# Interface chemistry of an antibody designed against a PilZ domain protein

## The starting complex

The starting design was an antibody Fv modelled against a PilZ domain-containing protein from Pontibacillus. Nothing was assayed: every structure and every effect on binding was a computed prediction.

Target: MYYKRNEPFRYTFGTPISGVIQKAESEKEPHTYEAKILDLSQHGAKIEVVHTEKWDSDTPVLIQFTLLEEEFVANGIVKWHKLLGSTHLYGLDLETSEEWRKSLINTLKQVARNNL

Starting design: VH: EVQLVESGPALVKPTQTLTLTCSFSGFSLSDSMDAISWIRQPPGKALEWLALILVYKKYSYITYSSSLKTRLTISKDTSKSQVVLTMTNMDPVDTATYYCARIRFSSSRSEYGFDLWGRGTLVTVSS VL: QPVLTQPPSASGTPGQRVTISCSGSSSIFSSYGVSWYQQVPGTAPKLLIYGSTKRASGVPDRFSGSKSATSASLAISGLQSEDEADYYCAAGTVSGLLATVFGGGTKLTVL

Here is the predicted structure of the unmutated complex.
């Protein structure tokens, strides 16, 4: 069986960027959490959230962050969770459009160039 | 044709609960990253943002104005192509034209702004 | 709650260039794009500018936007009588996901 894999562009931030995340609401009182984004790709993110309830796998979320004055908003699903010391780490799968992915990659290339 | 239409009572007494409906046509909220927001404007005064609901598939994401959030509830009824706002404990200072407006997303929230507005509905609060 | 401050009024004569300012904190303007709206009396607002500098579809190129660390500006060149309206800026805030704040508005008079 022939297997061919395209490697997605994945960026690990030297200093995590700040964003906000909300779990999909089934109740009247929405709660928005601050998130630290550790790495980011066209289809995924690794984040830290402090002092939140544990989210199980398949929890739907909406994440918002800004890179170089470009605002990004994406739906996602929690894929895994780890408790590292006092920090909750989540891996997210992001559901993204082609336009969103193109804009992200162009912005991440600029981030990388500016940090060289 | 793409449009938003606000409906609700023109007159409300103090302490009553206001219910407003935003009926939309010509687009669907569930398959796009579209949001509906409520904005009000007292006569002769500035626009004030109230609430937002973003719908994606069966999920909803909601944000309220921090100063009014204890009085506000926003919800959707996608089977009727409607978004509903309720505001409790109405007072004469809440007299305003109430608008619903749409944000569409692509790569960035700021790329579209509030690109579609209803005509607004005037709500007067008096005894 | 963050505040966007606009002058309450502005004026100009036909053919002139007029600038309307929108001032706020550096945390807002470093993190969020600014949008601008025109409101003709008795009508709903209309989007003019989004992403601080981009014109909405159908908006004449004599309308332009710019942003700095603590302020944004709407410029109208070649001022025309139909530009007489109220103008509002808007931006995101950190108070919640997709939360928005509007400026106090500027009434533009064309003399």
């Amino acid at each position: 069986m022939y297997y061919k894999r395209n490697e997605p562009f994945r960026y690990t931030f030297g200093t995590p960027i700040s964003g906000v995340i909300q779990k999909a609401e089934s109740e009247k009182e929405p709660h928005t959490y601050e998130a630290k984004i550790l790495d980011l790709s066209q289809h995924g993110a690794k984040i830290e959230v402090v002092h939140t309830e544990k989210w199980d796998s398949d929890t739907p979320v909406l994440i918002q962050f800004t890179l170089l004055e470009e605002e990004f908003v994406a739906n996602g699903i929690v894929k895994w969770h780890k408790l590292l010391g006092s920090t909750h780490l989540y891996g997210l799968d992001l559901e993204t459009s082609e336009e969103w992915r193109k804009s992200l990659i162009n912005t991440l290339k600029q981030v990388a160039r500016n940090n060289l | 044709e793409v449009q938003l239409v606000e409906s609700g009572p023109a007159l409300v007494k103090p302490t009553q609960t206001l219910t407003l409906t935003c009926s939309f046509s010509g687009f669907s909220l569930s398959d796009s990253m579209d949001a509906i927001s409520w904005i009000r404007q007292p006569p002769g005064k500035a626009l004030e943002w109230l609430a937002l609901i973003l719908v994606y598939k069966k999920y909803s994401y909601i944000t309220y104005s921090s100063s009014l959030k204890t009085r506000l509830t926003i919800s959707k009824d996608t089977s009727k192509s409607q978004v509903v706002l309720t505001m409790t404990n109405m007072d004469p200072v809440d007299t305003a034209t109430y608008y619903c407006a749409r944000i569409r997303f692509s790569s960035s929230r700021s790329e579209y702004g509030f690109d579609l507005w209803g005509r607004g509905t005037l709500v007067t609060v008096s005894s | 709650q963050p505040v966007l401050t606009q002058p309450p009024s502005a004026s100009g004569t036909p053919g002139q260039r007029v600038t309307i300012s929108c001032s706020g904190s550096s945390s807002i303007f470093s993190s969020y794009g600014v949008s601008w709206y025109q409101q003709v009396p008795g009508t709903a607002p209309k989007l003019l500018i989004y992403g601080s500098t981009k014109r909405a579809s159908g908006v004449p190129d004599r309308f332009s936007g710019s942003k700095s660390a603590t302020s944004a500006s709407l410029a109208i060149s070649g001022l025309q009588s139909e530009d007489e309206a109220d103008y509002y800026c808007a931006a995101g805030t950190v108070s919640g996901l997709l939360a928005t704040v509007f400026g106090g508005g500027t009434k533009l008079t064309v003399l």

Numbering runs sequentially along each chain. Binder residues are marked HC (heavy chain) or LC (light chain), and unmarked residues belong to the target.

In CDR-H2, HC Tyr56 and HC Lys57 engaged Glu95, while HC Tyr61 lay across Gln22 to Ala24, Val61 and Leu62. HC Met33 and HC Phe105 rested against Val73. LC Leu97 covered Val20, Gln22, Leu62 and Gln64, and the LC backbone hydrogen-bonded to Gln64 and Thr66.

## CDR-H3 and the surface around Glu71

Taken as a set, HC Y59L/S108G with LC Y32K/G96I was predicted to favor binding. HC Ser108 had only grazed Glu71, whereas glycine made backbone hydrogen bonds to Val73 and Trp100, perhaps because the loop could approach more closely. LC Lys32 replaced a marginal tyrosine contact with a salt bridge to Glu71. HC Leu59 still met Ala24 and Pro60, and LC Ile96 remained peripheral. Although some packing was lost elsewhere, this design became the current lead.

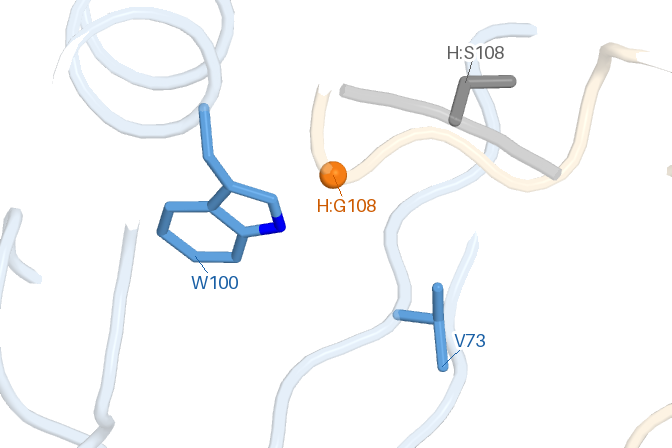
HC S108G beside Val73 and Trp100, with the old binder overlaid on the new pose, the old side chain gray, the new residue orange and target residues blue. Throughout, dashed lines are the polar contacts of just the one model drawn; the description keeps to bonds found in a majority of the models.

Predicted binding after HC F105L remained comparable. Leucine gave up the phenylalanine's contact with Val73, which suggested that this contact contributed little. The current lead was retained.

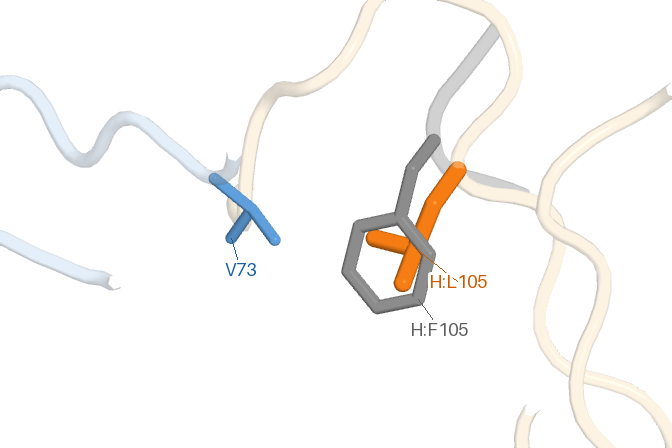
HC F105L beside Val73.

Relative to the current lead, HC S107P/G108T/R109P with LC K32Y was expected to bind far worse. The replaced residues had supplied backbone hydrogen bonds to Trp100 and Val73 and salt bridges to Glu70 and Glu71. Proline restricts the backbone and lacks an amide hydrogen, so the loop may have been distorted, but the design could not be placed reliably and was dropped.

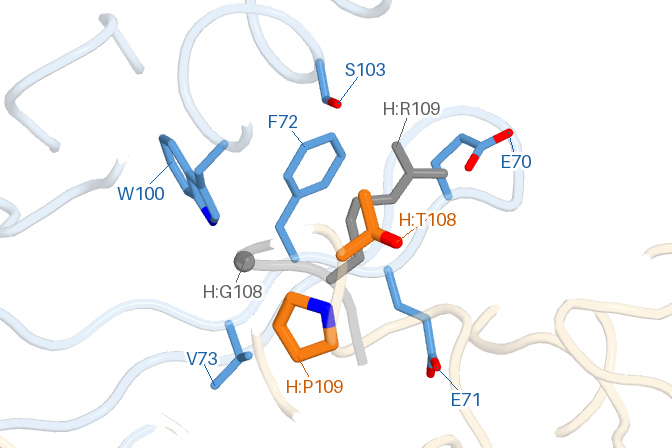
HC G108T/R109P overlaid on the earlier pose near Glu70, Val73, Trp100 and Ser103.

Modelled binding under LC K32Y/L97F was impaired. LC Tyr32 still touched Glu71 but could not pair with its charge. LC Phe97 kept most of leucine's partners, exchanging Ile21 for Thr32 and Gln64. Either the lost charge or the bulkier ring could have been responsible, and neither edit was kept.

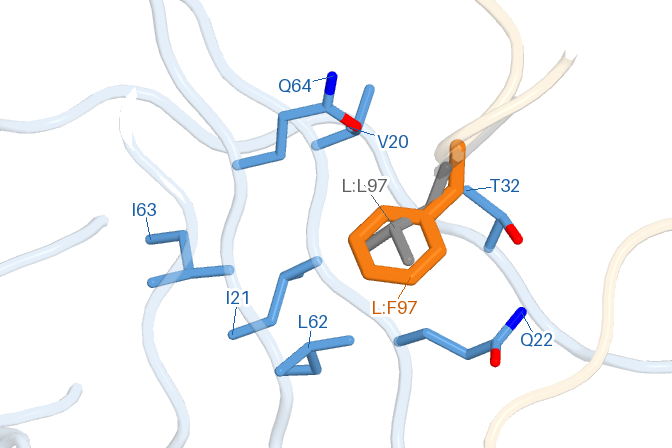
LC L97F among Val20, Ile21, Gln22, Thr32, Leu62 and Gln64.

As a pair, HC G108V/R109S appeared in the model to disfavor binding and was set aside. HC Val108 leaned on Glu99 without glycine's backbone hydrogen bonds. HC Ser109 touched Phe72 and still bonded to Ser103, but the Glu70 salt bridge was gone. The new packing apparently did not compensate for these polar losses.

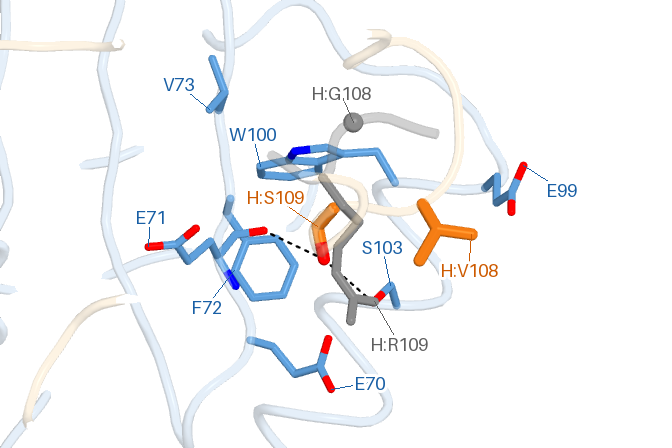
HC G108V/R109S near Glu70, Phe72, Val73, Glu99, Trp100 and Ser103.

Predicted binding after HC G108W/E111N with LC K32Q/S95T deteriorated sharply. The edits removed a possible repulsion between HC Glu111 and Glu70, but also took away the lysine paired with Glu71 and put a large ring where glycine had approached Val73. No dependable pose emerged to separate these effects, and the current lead stood.

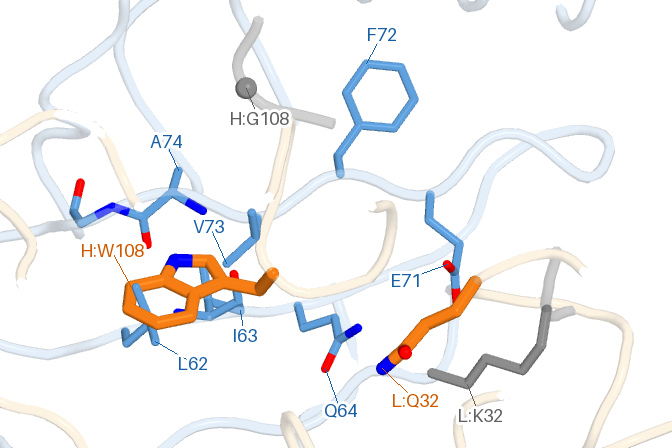
HC G108W and LC K32Q overlaid on the earlier pose near Gln64, Glu71, Phe72 and Val73.

## CDR-L3 and the patch around Val20 and Leu62

Compared with the current lead, LC V94P was expected to bind better and was carried forward. Both valine and proline merely skimmed Val20, so contacts did not explain the gain. Proline may have steadied CDR-L3, where LC Leu97 now made a backbone hydrogen bond to Thr32.

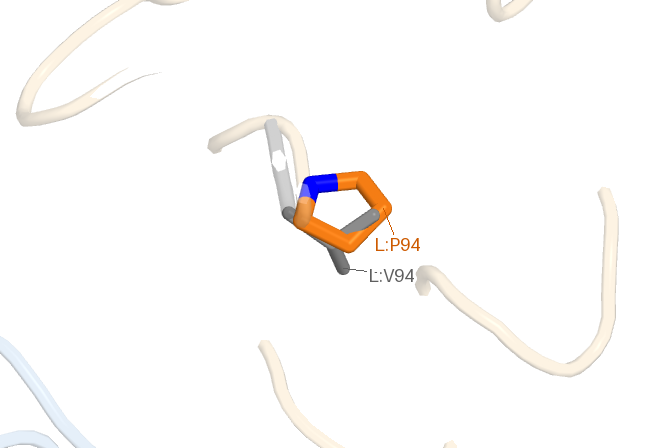
LC V94P, with no target residue near enough to be drawn.

Computed binding under HC S110F with LC L97G was severely impaired. HC Ser110 had scarcely reached Glu71, but LC Leu97 had covered Val20, Ile21, Thr32 and Leu62. Stripping that side chain plausibly uncovered a hydrophobic patch, although the added phenylalanine may also have mattered. The pose was uncertain, and both edits were discarded.

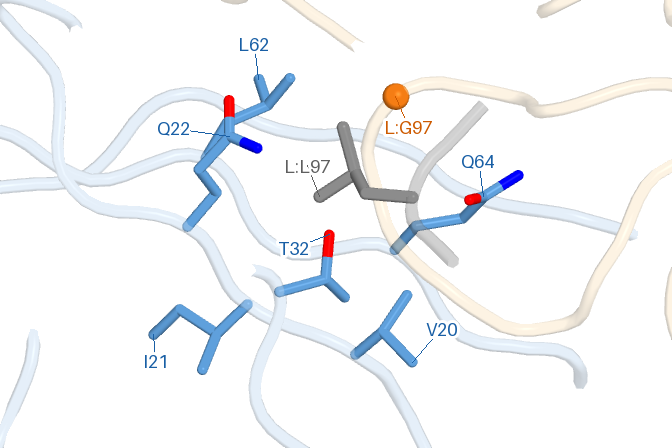
LC L97G overlaid on the earlier pose near Val20, Ile21, Thr32 and Leu62.

Taken together, HC L59K/E111R and LC F29L/S31K were predicted to disfavor binding and were not adopted. HC Lys59 kept leucine's contacts but brought a charge to nonpolar Ala24 and Pro60, and nearby HC Tyr61 lost its hydrogen bonds to Val61 and Asn75. These changes may have outweighed the removal of HC Glu111 from beside Glu70. LC Lys31 preserved the backbone bond to Thr66, and LC position 29 remained without a stable contact.

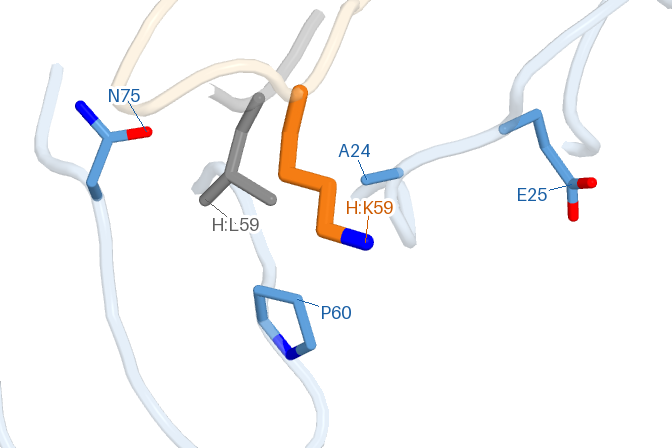
HC L59K near Ala24, Glu25, Pro60 and Asn75.

Modelled binding after LC L97W deteriorated greatly, so leucine stayed. Tryptophan still reached Val20 and Leu62 and added a hydrogen bond to Gln22, but lost the Ile21 contact and the backbone bond to Thr32. This single edit suggested that fit mattered more here than hydrophobic size.

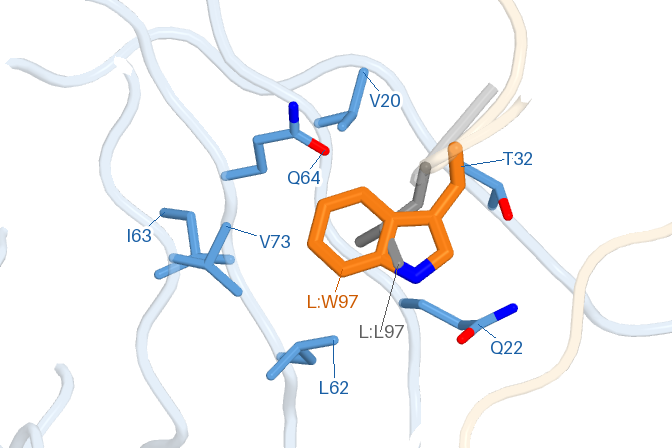
LC L97W among Val20, Gln22, Thr32, Leu62 and Gln64.

Against the current lead, HC L59Y/E111G with LC K32Y/L97F was expected to bind far worse and was rejected. The binder shifted: HC Tyr59 left Ala24 and Pro60, LC Tyr32 met Asn75 instead of Glu71, and LC Phe97 and HC Gly111 had no lasting contacts. The original pose may not have accommodated the new aromatic rings together.

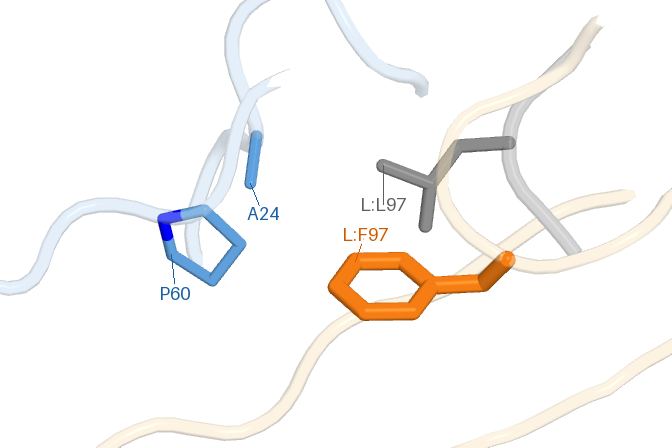
LC L97F with Ala24 and Pro60, the old binder overlaid on the new pose.

## CDR-H2 and CDR-H3

Predicted binding under HC L54F was impaired, and the edit was not kept. Both side chains lay against Leu62, but with phenylalanine, HC Tyr61 lost its bond to Asn75 and LC Leu97 its contact with Ile21. The larger ring may have disturbed other residues sharing Leu62.

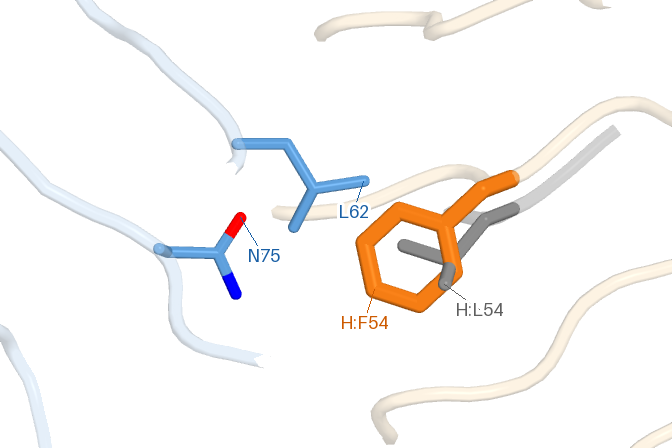
HC L54F beside Leu62 and Asn75.

In combination, HC Y56Q/K57Y/G108W/Y112N appeared in the model to disfavor binding strongly. The edits removed the tyrosine and lysine that held Glu95 and added bulk at HC Gly108, which in the current lead only brushed Glu71, Phe72 and Trp100. HC Tyr112 had made no stable contact. Without a trustworthy pose the cause remained open, and the design was dropped.

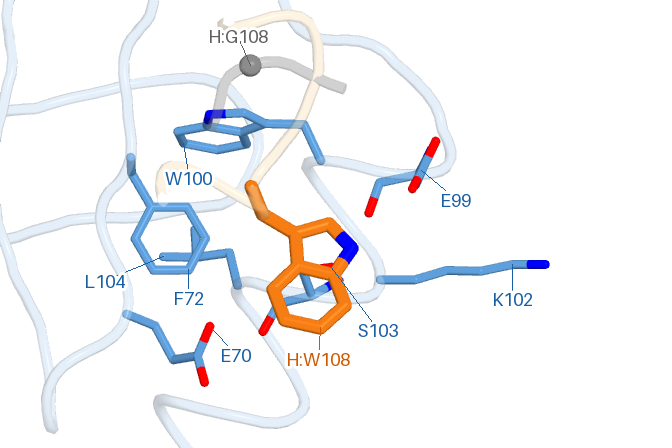
HC G108W overlaid on the earlier pose near Glu70, Phe72, Trp100 and Ser103.

Computed binding after HC G108T/S110T/Y112D with LC L98I fell steeply, leaving the current lead in place. The threonines made firmer contact than their predecessors, reaching Glu70 and Glu71, while LC Ile98 lost leucine's backbone hydrogen bond to Gln64. Threonine and isoleucine branch close to the backbone and may have strained the loops.

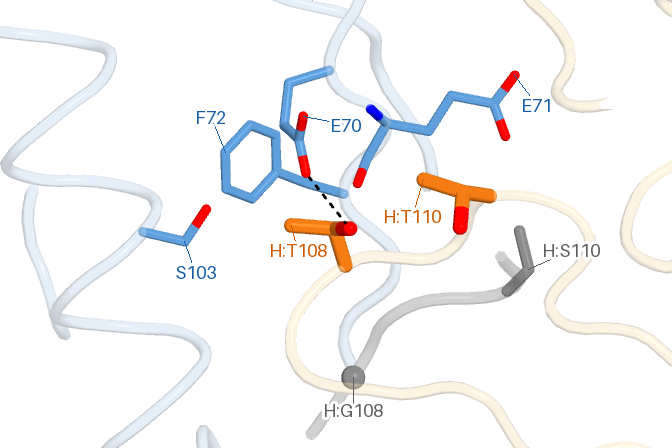
HC G108T/S110T near Glu70, Glu71, Phe72 and Ser103, the old binder overlaid on the new pose.

Relative to the current lead, HC Y56F/G108L was predicted to bind much worse and was discarded. HC Phe56 stayed against Asn75 and Glu95 but lacked the hydroxyl that had bonded to Glu95. HC Leu108 made only glancing contacts, and HC Phe105 left Val73. The missing hydrogen bond and a crowded loop were both plausible causes.

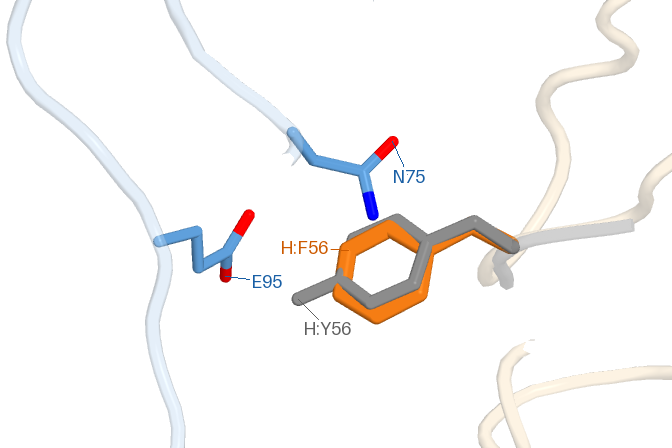
HC Y56F beside Asn75 and Glu95.

## The flanks of the CDR3 loops

Predicted binding under HC I103N with LC T93D was improved, and both edits were kept. Neither position contacted the target steadily before or after. However, HC Arg109 gained contact with Phe72 and a hydrogen bond to the Glu71 backbone, and the LC Gly33 backbone also bonded to Glu71, while LC Leu97 lost Ile21. The benefit was probably indirect, through loop shape, and could not be assigned to either edit.

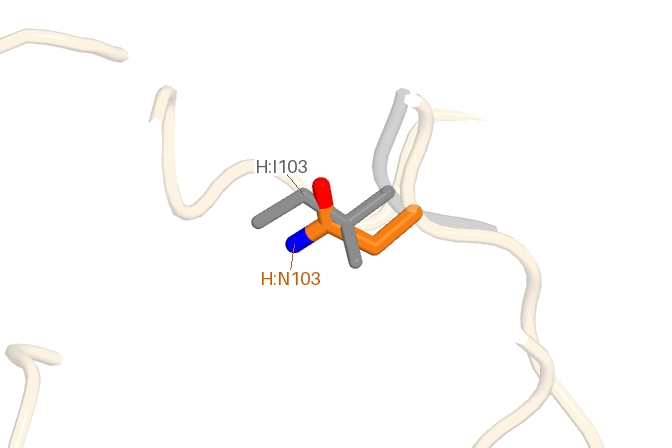
HC I103N, with no target residue near enough to be drawn.

## The interface as a whole

The best design combined HC Y59L/I103N/S108G with LC Y32K/T93D/V94P/G96I. It was predicted to bind far better than the starting design, with a confidently modelled interface.

Final design: VH: EVQLVESGPALVKPTQTLTLTCSFSGFSLSDSMDAISWIRQPPGKALEWLALILVYKKLSYITYSSSLKTRLTISKDTSKSQVVLTMTNMDPVDTATYYCARNRFSSGRSEYGFDLWGRGTLVTVSS VL: QPVLTQPPSASGTPGQRVTISCSGSSSIFSSKGVSWYQQVPGTAPKLLIYGSTKRASGVPDRFSGSKSATSASLAISGLQSEDEADYYCAAGDPSILLATVFGGGTKLTVL

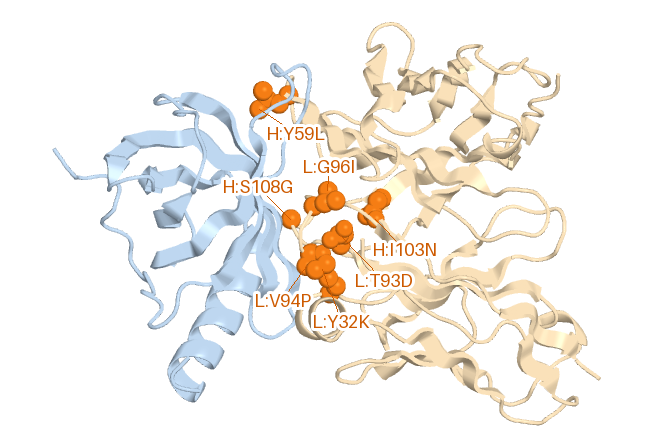
The final complex, with the target pale blue, the binder pale orange and side chains that differ from the start shown as orange spheres.

The predictions favored medium-sized aliphatic side chains on the target's nonpolar surface: leucine at LC 97 over Val20 and Leu62, at HC 54 against Leu62 and, less certainly, at HC 59 beside Ala24 and Pro60. Around these, they favored HC Tyr56 and HC Lys57 for Glu95, HC Arg109 for Glu70, and glycine at HC 108 for backbone bonding to Val73 and Trp100, although all of these preferences came from combined edits. The same caveat applied to LC Lys32, whose Glu71 salt bridge was not among the final contacts. HC Tyr61, never edited, spanned Lys23, Leu62 and Asn75.

Outside the main contacts, the predictions favored LC Pro94 and the pairing of HC Asn103 with LC Asp93, possibly as support for the loops. They argued against aromatic bulk at HC 54 or LC 97, and against designs that stripped the side chain from LC 97, added one at HC 108 or removed the partners of the target's glutamates.